Student: What surface does this minibinder cover on its target, the copper chaperone PCu(A)C from Tranquillimonas rosea?

Target sequence: MKRIIALAAALLLPMAATAQDGDHVSESNGVRVMHAWTHATDTDSARVYFEIENGSDQIVSLQALDASVGIDVALKAAPLDANSSEPVGLPELPIAPNNTATLEPEGMFMQITGLDEPLSAGDRFEMQVEILPFEPLTLEVAIEEKDAAGHSHADHTQ

Starting binder sequence: SKFKSFKSKNILALVLDNGYFIIVTKDDNGKLVIIHKKVGEDESKEYDSLDDVEKNDPEAYAVLKDHIKELEELR

Tutor: It lies across strands and loops where leucines and prolines sit among polar and acidic residues. All the structures and binding effects we discuss are predicted, and none is measured.

Student: Starting from that binder, what happens with methionine in place of Lys7 and lysine in place of Ile11?

Tutor: The mutant is predicted to bind worse, and has no reliable placement on the target. Lys7, on the binder's first strand, has no steady contact, but Ile11, on the second, rests against target Leu93 and Met108. A charge probably suits those greasy neighbours poorly, though either change could be responsible.

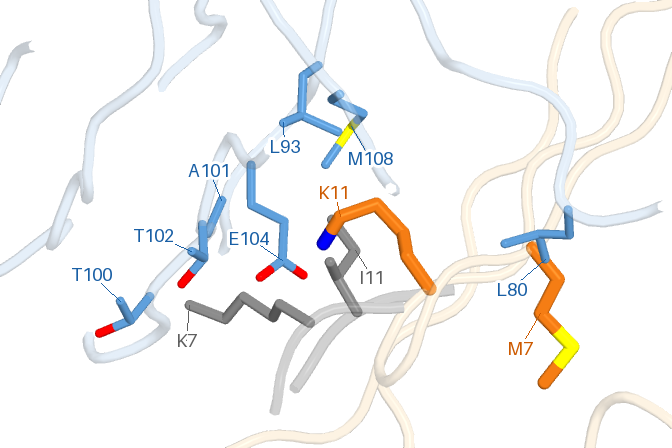
Lysine in place of Ile11 and methionine in place of Lys7 near target Leu80, Leu93 and Met108, with old side chains gray, new ones orange and target residues blue. In every panel, a dashed line is a polar contact in that particular model; the description keeps to bonds found in a majority of the models.

Student: What about serine in place of both Asn10 and Ala13?

Tutor: That comes out behind in the prediction, again without a dependable pose. Binder Asn10, in a loop, hydrogen-bonds to the backbone of target Thr100, and serine may be too short to reach. Ala13, on the second strand, has no steady partner, but its change could matter too.

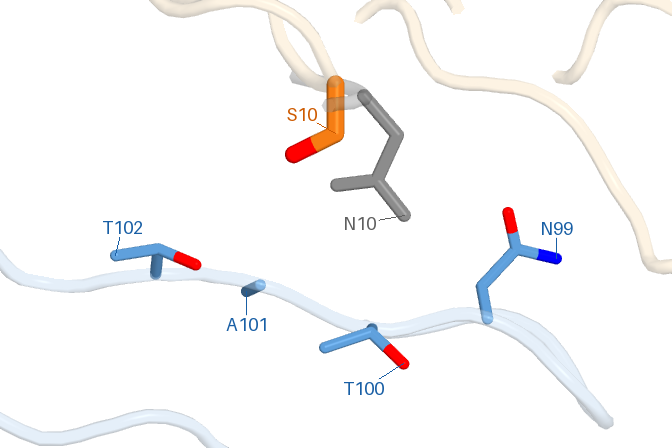
Serine in place of Asn10, overlaid on the earlier pose beside target Asn99 and Thr100.

Student: And arginine in place of Ala13, with asparagine in place of Glu46?

Tutor: It is a poorer predicted binder, and its position is uncertain. Binder Glu46, on the fifth strand, only grazes target Ile59, so the old contacts explain little. Arginine may be too bulky for alanine's space.

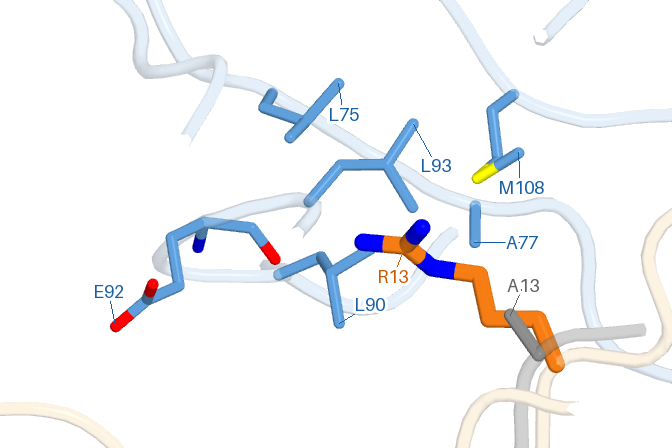
Arginine in place of Ala13, overlaid on the earlier pose near target Leu90, Leu93 and Met108.

Student: How about asparagine in place of Ser8 and serine in place of Asp28?

Tutor: Predicted binding is about level, so the starting sequence remains the working design. On the first strand, position 8 trades a faint touch on target Glu104 for others on Leu80, Glu106 and Gly107. In a binder loop, Asp28 leans on target Asn98, whereas serine only brushes it and Asn99.

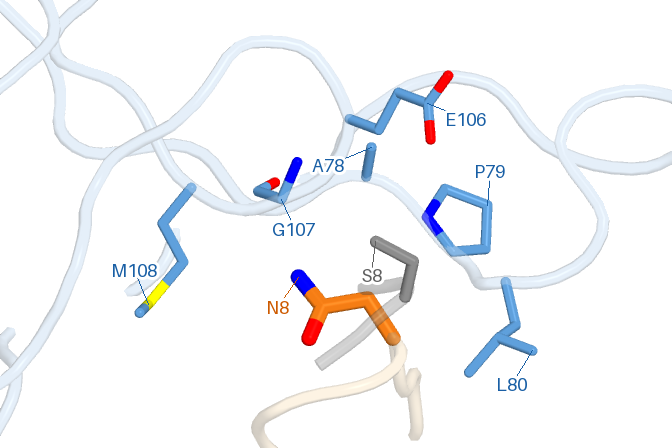
Asparagine in place of Ser8, near target Leu80, Glu106 and Gly107.

Student: What follows from tyrosine in place of Phe6 and arginine in place of Phe21?

Tutor: Together they are predicted to impair binding, and no convincing pose emerges. Binder Phe6, on the first strand, has no steady contact here, while Phe21, on the third, covers target Leu90, Pro91, Glu92 and Pro94. Arginine may fit that largely nonpolar patch badly, but the two effects cannot be separated.

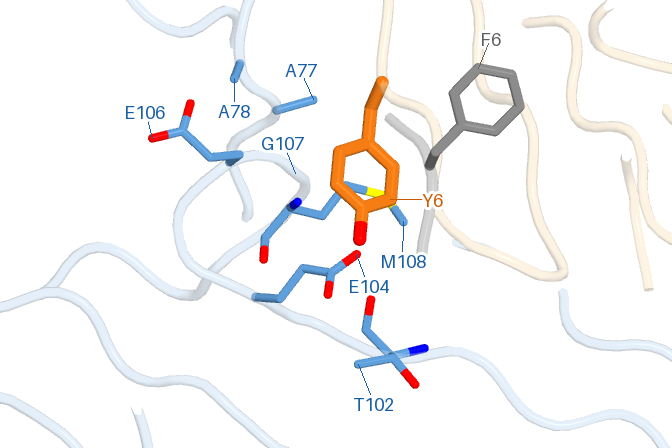
Tyrosine in place of Phe6, overlaid on the earlier pose near target Ala77, Ala78 and Met108.

Student: And arginine in place of Lys7, with phenylalanine in place of Leu16?

Tutor: This mutant comes out ahead in the prediction and becomes the working design. Unlike the lysine, Arg7 lies against target Leu80, while position 16, on the second strand, still lacks a steady partner. The binder shifts, so its Lys9 forms a salt bridge with target Glu104 and its Phe21 leaves target Pro91. Arginine's broad, flat end may cover leucine well, but neither change can take sole credit.

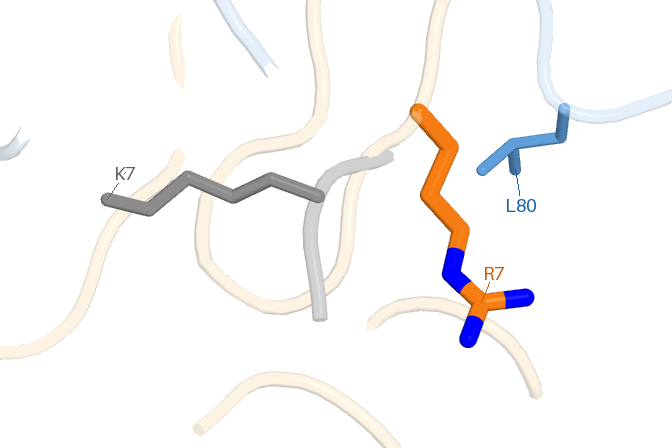
Arginine in place of Lys7, beside target Leu80.

Student: What does leucine in place of Phe21 do?

Tutor: It is predicted to improve binding, and is carried forward. Leucine keeps the contacts with target Glu92 and Pro94. Meanwhile binder Phe6 reaches target Leu90, and binder Ile35 reaches target Ala96. A smaller nonpolar side chain may let the surrounding strands settle closer.

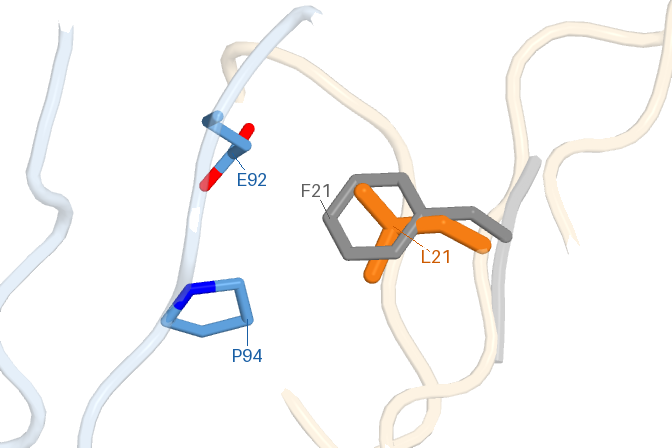
Leucine in place of Phe21, beside target Glu92 and Pro94.

Student: And proline in place of Lys4?

Tutor: By the model, that mutant is less likely to bind. A light touch on target Val88 disappears and binder Ile23 leaves target Leu93, although binder Phe16 gains target Leu90 and Pro91. Proline restricts the backbone and lacks an amide hydrogen, so it may distort the first strand.

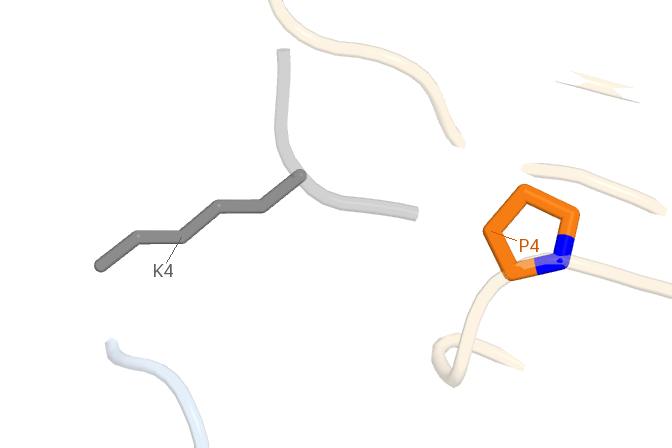
Proline in place of Lys4, with no target residue near enough to draw.

Student: What about glutamate in place of Asp27?

Tutor: It is predicted to bind far better, and joins the working design. On the third strand, aspartate scarcely reaches target Asn99, while glutamate, one carbon longer, hydrogen-bonds to it. Binder Ser8 also gains hydrogen bonds to the backbone of target Thr102 and Met108, and binder Phe6 moves from target Leu90 to Ala78. The extra reach seems to help seat the wider interface.

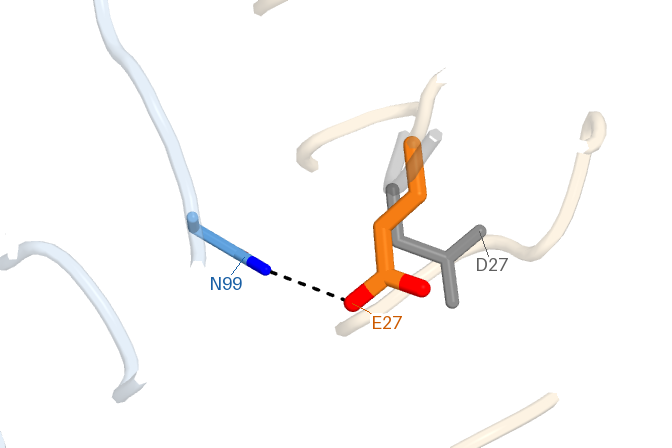
Glutamate in place of Asp27, beside target Asn99.

Student: How do leucine in place of Lys9 and tyrosine in place of Asn10 fare?

Tutor: They come out far behind in the prediction. In this binder loop, Lys9 rests on target Thr102 and makes a backbone hydrogen bond to target Glu104. Leucine goes to target Leu80 instead, and tyrosine bonds to target Glu104 rather than Thr100. The pose shifts, breaking the backbone pairing between binder Ser5 and target Leu80, which suggests the original loop helps align the first strand.

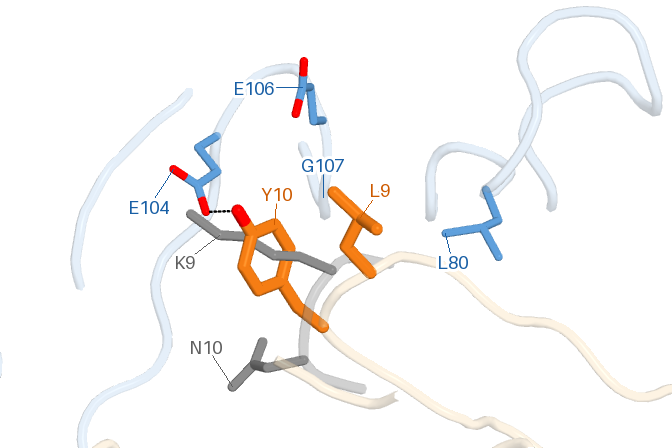
Leucine in place of Lys9 and tyrosine in place of Asn10, near target Leu80 and Glu104.

Student: And tyrosine in place of Phe6, with glutamine in place of Arg7?

Tutor: That is a much poorer predicted binder. Phe6 nestles among target Ala77, Ala78, Pro79 and Val88, of which tyrosine keeps only Val88. Glutamine still meets target Leu80, but binder Ser8 loses its bond to target Met108. The added hydroxyl may be unwelcome in that nonpolar patch, though glutamine could share the blame.

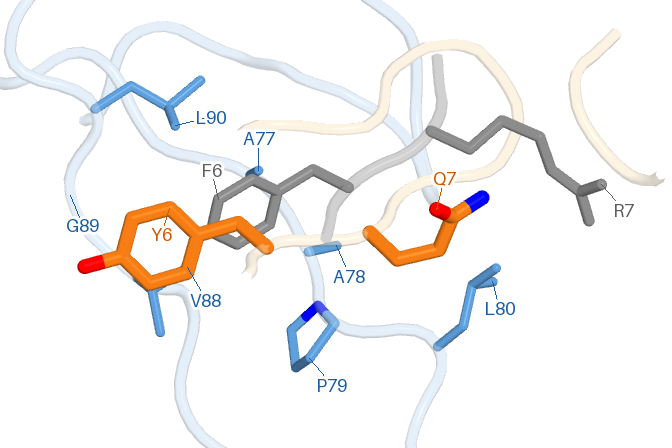
Tyrosine in place of Phe6 and glutamine in place of Arg7, near target Ala77, Pro79, Leu80 and Val88.

Student: What about leucine in place of Asn10, alone?

Tutor: Binding is predicted to be far worse. Leucine's side chain cannot hydrogen-bond to target Thr100 and settles on target Met108. The binder shifts, and its Ser5 and Phe6 abandon target Leu80, Ala77 and Ala78 for Thr100. Asparagine's bond thus appears to help hold the binder in register.

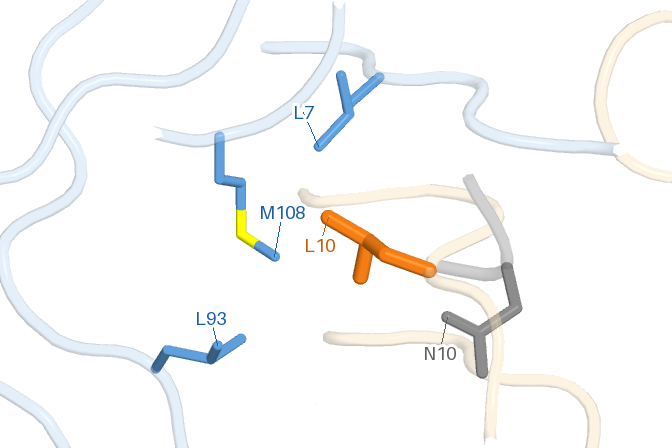
Leucine in place of Asn10, near target Leu93 and Met108.

Student: And tyrosine in place of Arg7, with leucine in place of Lys38?

Tutor: The model makes this mutant much less likely to bind. Local contacts do not explain it: position 7 still lies on target Leu80, and position 38, on the fourth strand, still skims target Glu92. Elsewhere, binder Ser8 loses its bonds to the target backbone, and binder Phe6 loses target Ala78.

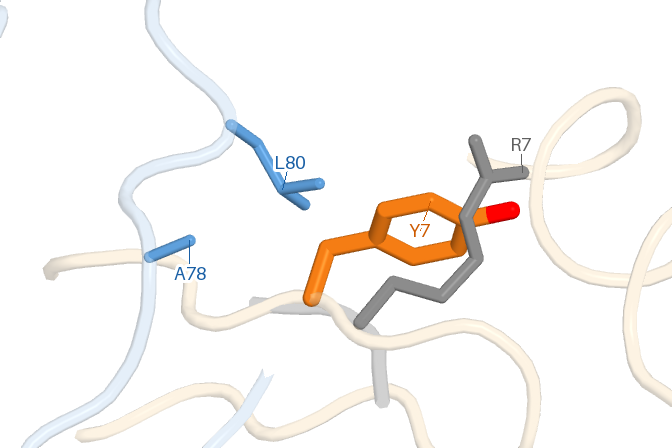
Tyrosine in place of Arg7, beside target Ala78 and Leu80.

Student: What happens with arginine in place of Phe6 and threonine in place of Ile35?

Tutor: The pair is predicted to impair binding severely. Arginine merely brushes target Pro79 and Leu80. On the fourth strand, Ile35 spans target Ile59, Pro94, Ile95 and Ala96, while threonine retains only Pro94. Binder Ser5 and Ser8 lose their bonds to the target backbone too. Both changes plausibly sacrifice nonpolar packing.

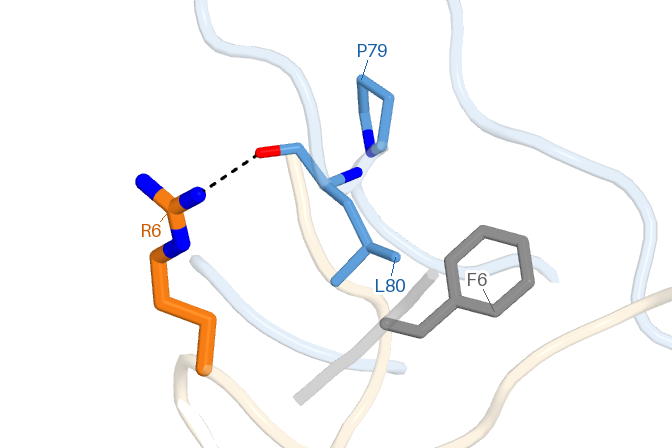
Arginine in place of Phe6, near target Pro79 and Leu80.

Student: How about valine in place of Ile11 and leucine in place of Val15?

Tutor: This is a better predicted binder, and both second-strand changes are kept. Val11 holds on to target Ala101 but gives up Met108. Where Val15 hardly reaches target Leu90, the longer leucine sits against target Pro91, and binder Lys37 gains packing on target Glu92. The strand may fit more evenly, though either change could supply the gain.

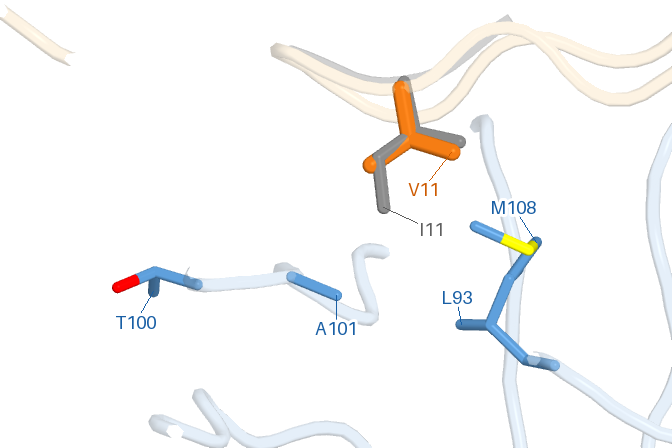
Valine in place of Ile11, near target Ala101 and Met108.

Student: And lysine in place of Phe6?

Tutor: It comes out behind in the prediction. The ring's contacts with target Ala77, Pro79 and Val88 vanish, and lysine finds no steady partner. Binder Leu12 and Ala13 gain contacts, but binder Ser8 loses its bond to target Met108. A flexible, charged chain seems a poor substitute on this nonpolar patch.

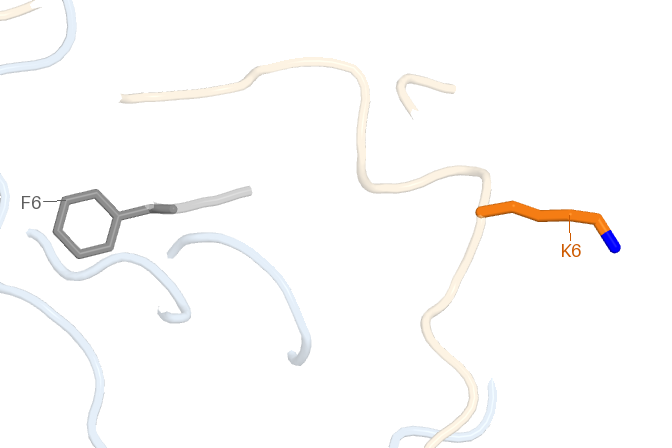
Lysine in place of Phe6, with no target residue near enough to draw.

Student: What about arginine in place of Ser8 and histidine in place of Val39?

Tutor: That mutant is predicted to bind far worse. Arginine stays against target Gly107 and Met108 but lacks serine's bonds to the backbone of target Thr102 and Met108. In a binder loop, histidine loses valine's contact with target Pro91. A new salt bridge from binder Lys9 to target Glu104 apparently cannot compensate.

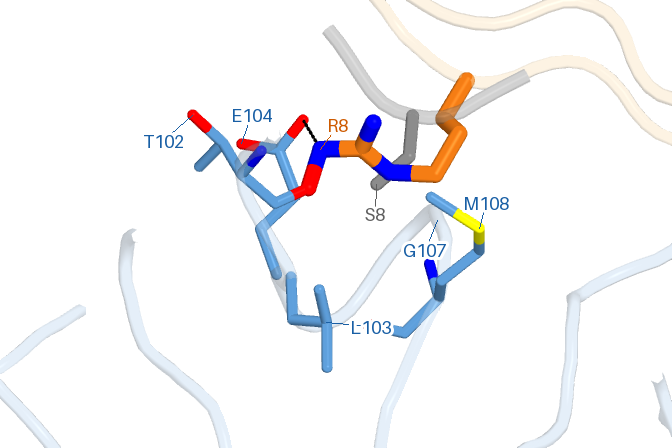
Arginine in place of Ser8, near target Thr102, Gly107 and Met108.

Student: Which design is best overall?

Tutor: The working design carrying Arg7, Val11, Leu15, Phe16, Leu21 and Glu27. It is predicted to bind far better than the start, with a confidently modelled interface.

Final sequence: SKFKSFRSKNVLALLFDNGYLIIVTKEDNGKLVIIHKKVGEDESKEYDSLDDVEKNDPEAYAVLKDHIKELEELR

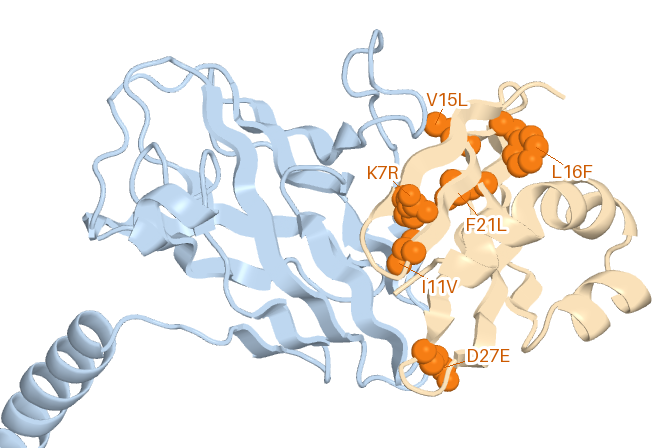
The final complex, with the target pale blue, the binder pale orange and side chains that differ from the start as orange spheres.

Student: So what does this target want from a binder?

Tutor: The predictions favor well-placed hydrogen bonds: binder Ser5 pairing its backbone with target Leu80, a small serine at binder position 8 for the backbone of target Thr102 and Met108, asparagine at 10 for that of target Thr100, and glutamate at 27, long enough to reach target Asn99.

They also favor fitted nonpolar packing: phenylalanine at binder position 6 against target Ala77, Pro79 and Val88, and aliphatic side chains at 11, 15, 21, 35 and 39 over target Ala101, Pro91 and Pro94. Binder Arg7 covers target Leu80, and binder Lys37 pairs with target Glu92.

They disfavor proline at binder position 4, lysine at 6 and leucine at 10. Less certainly, because those changes come in pairs, they argue against bulk at 8 and against charged or polar replacements at the nonpolar positions.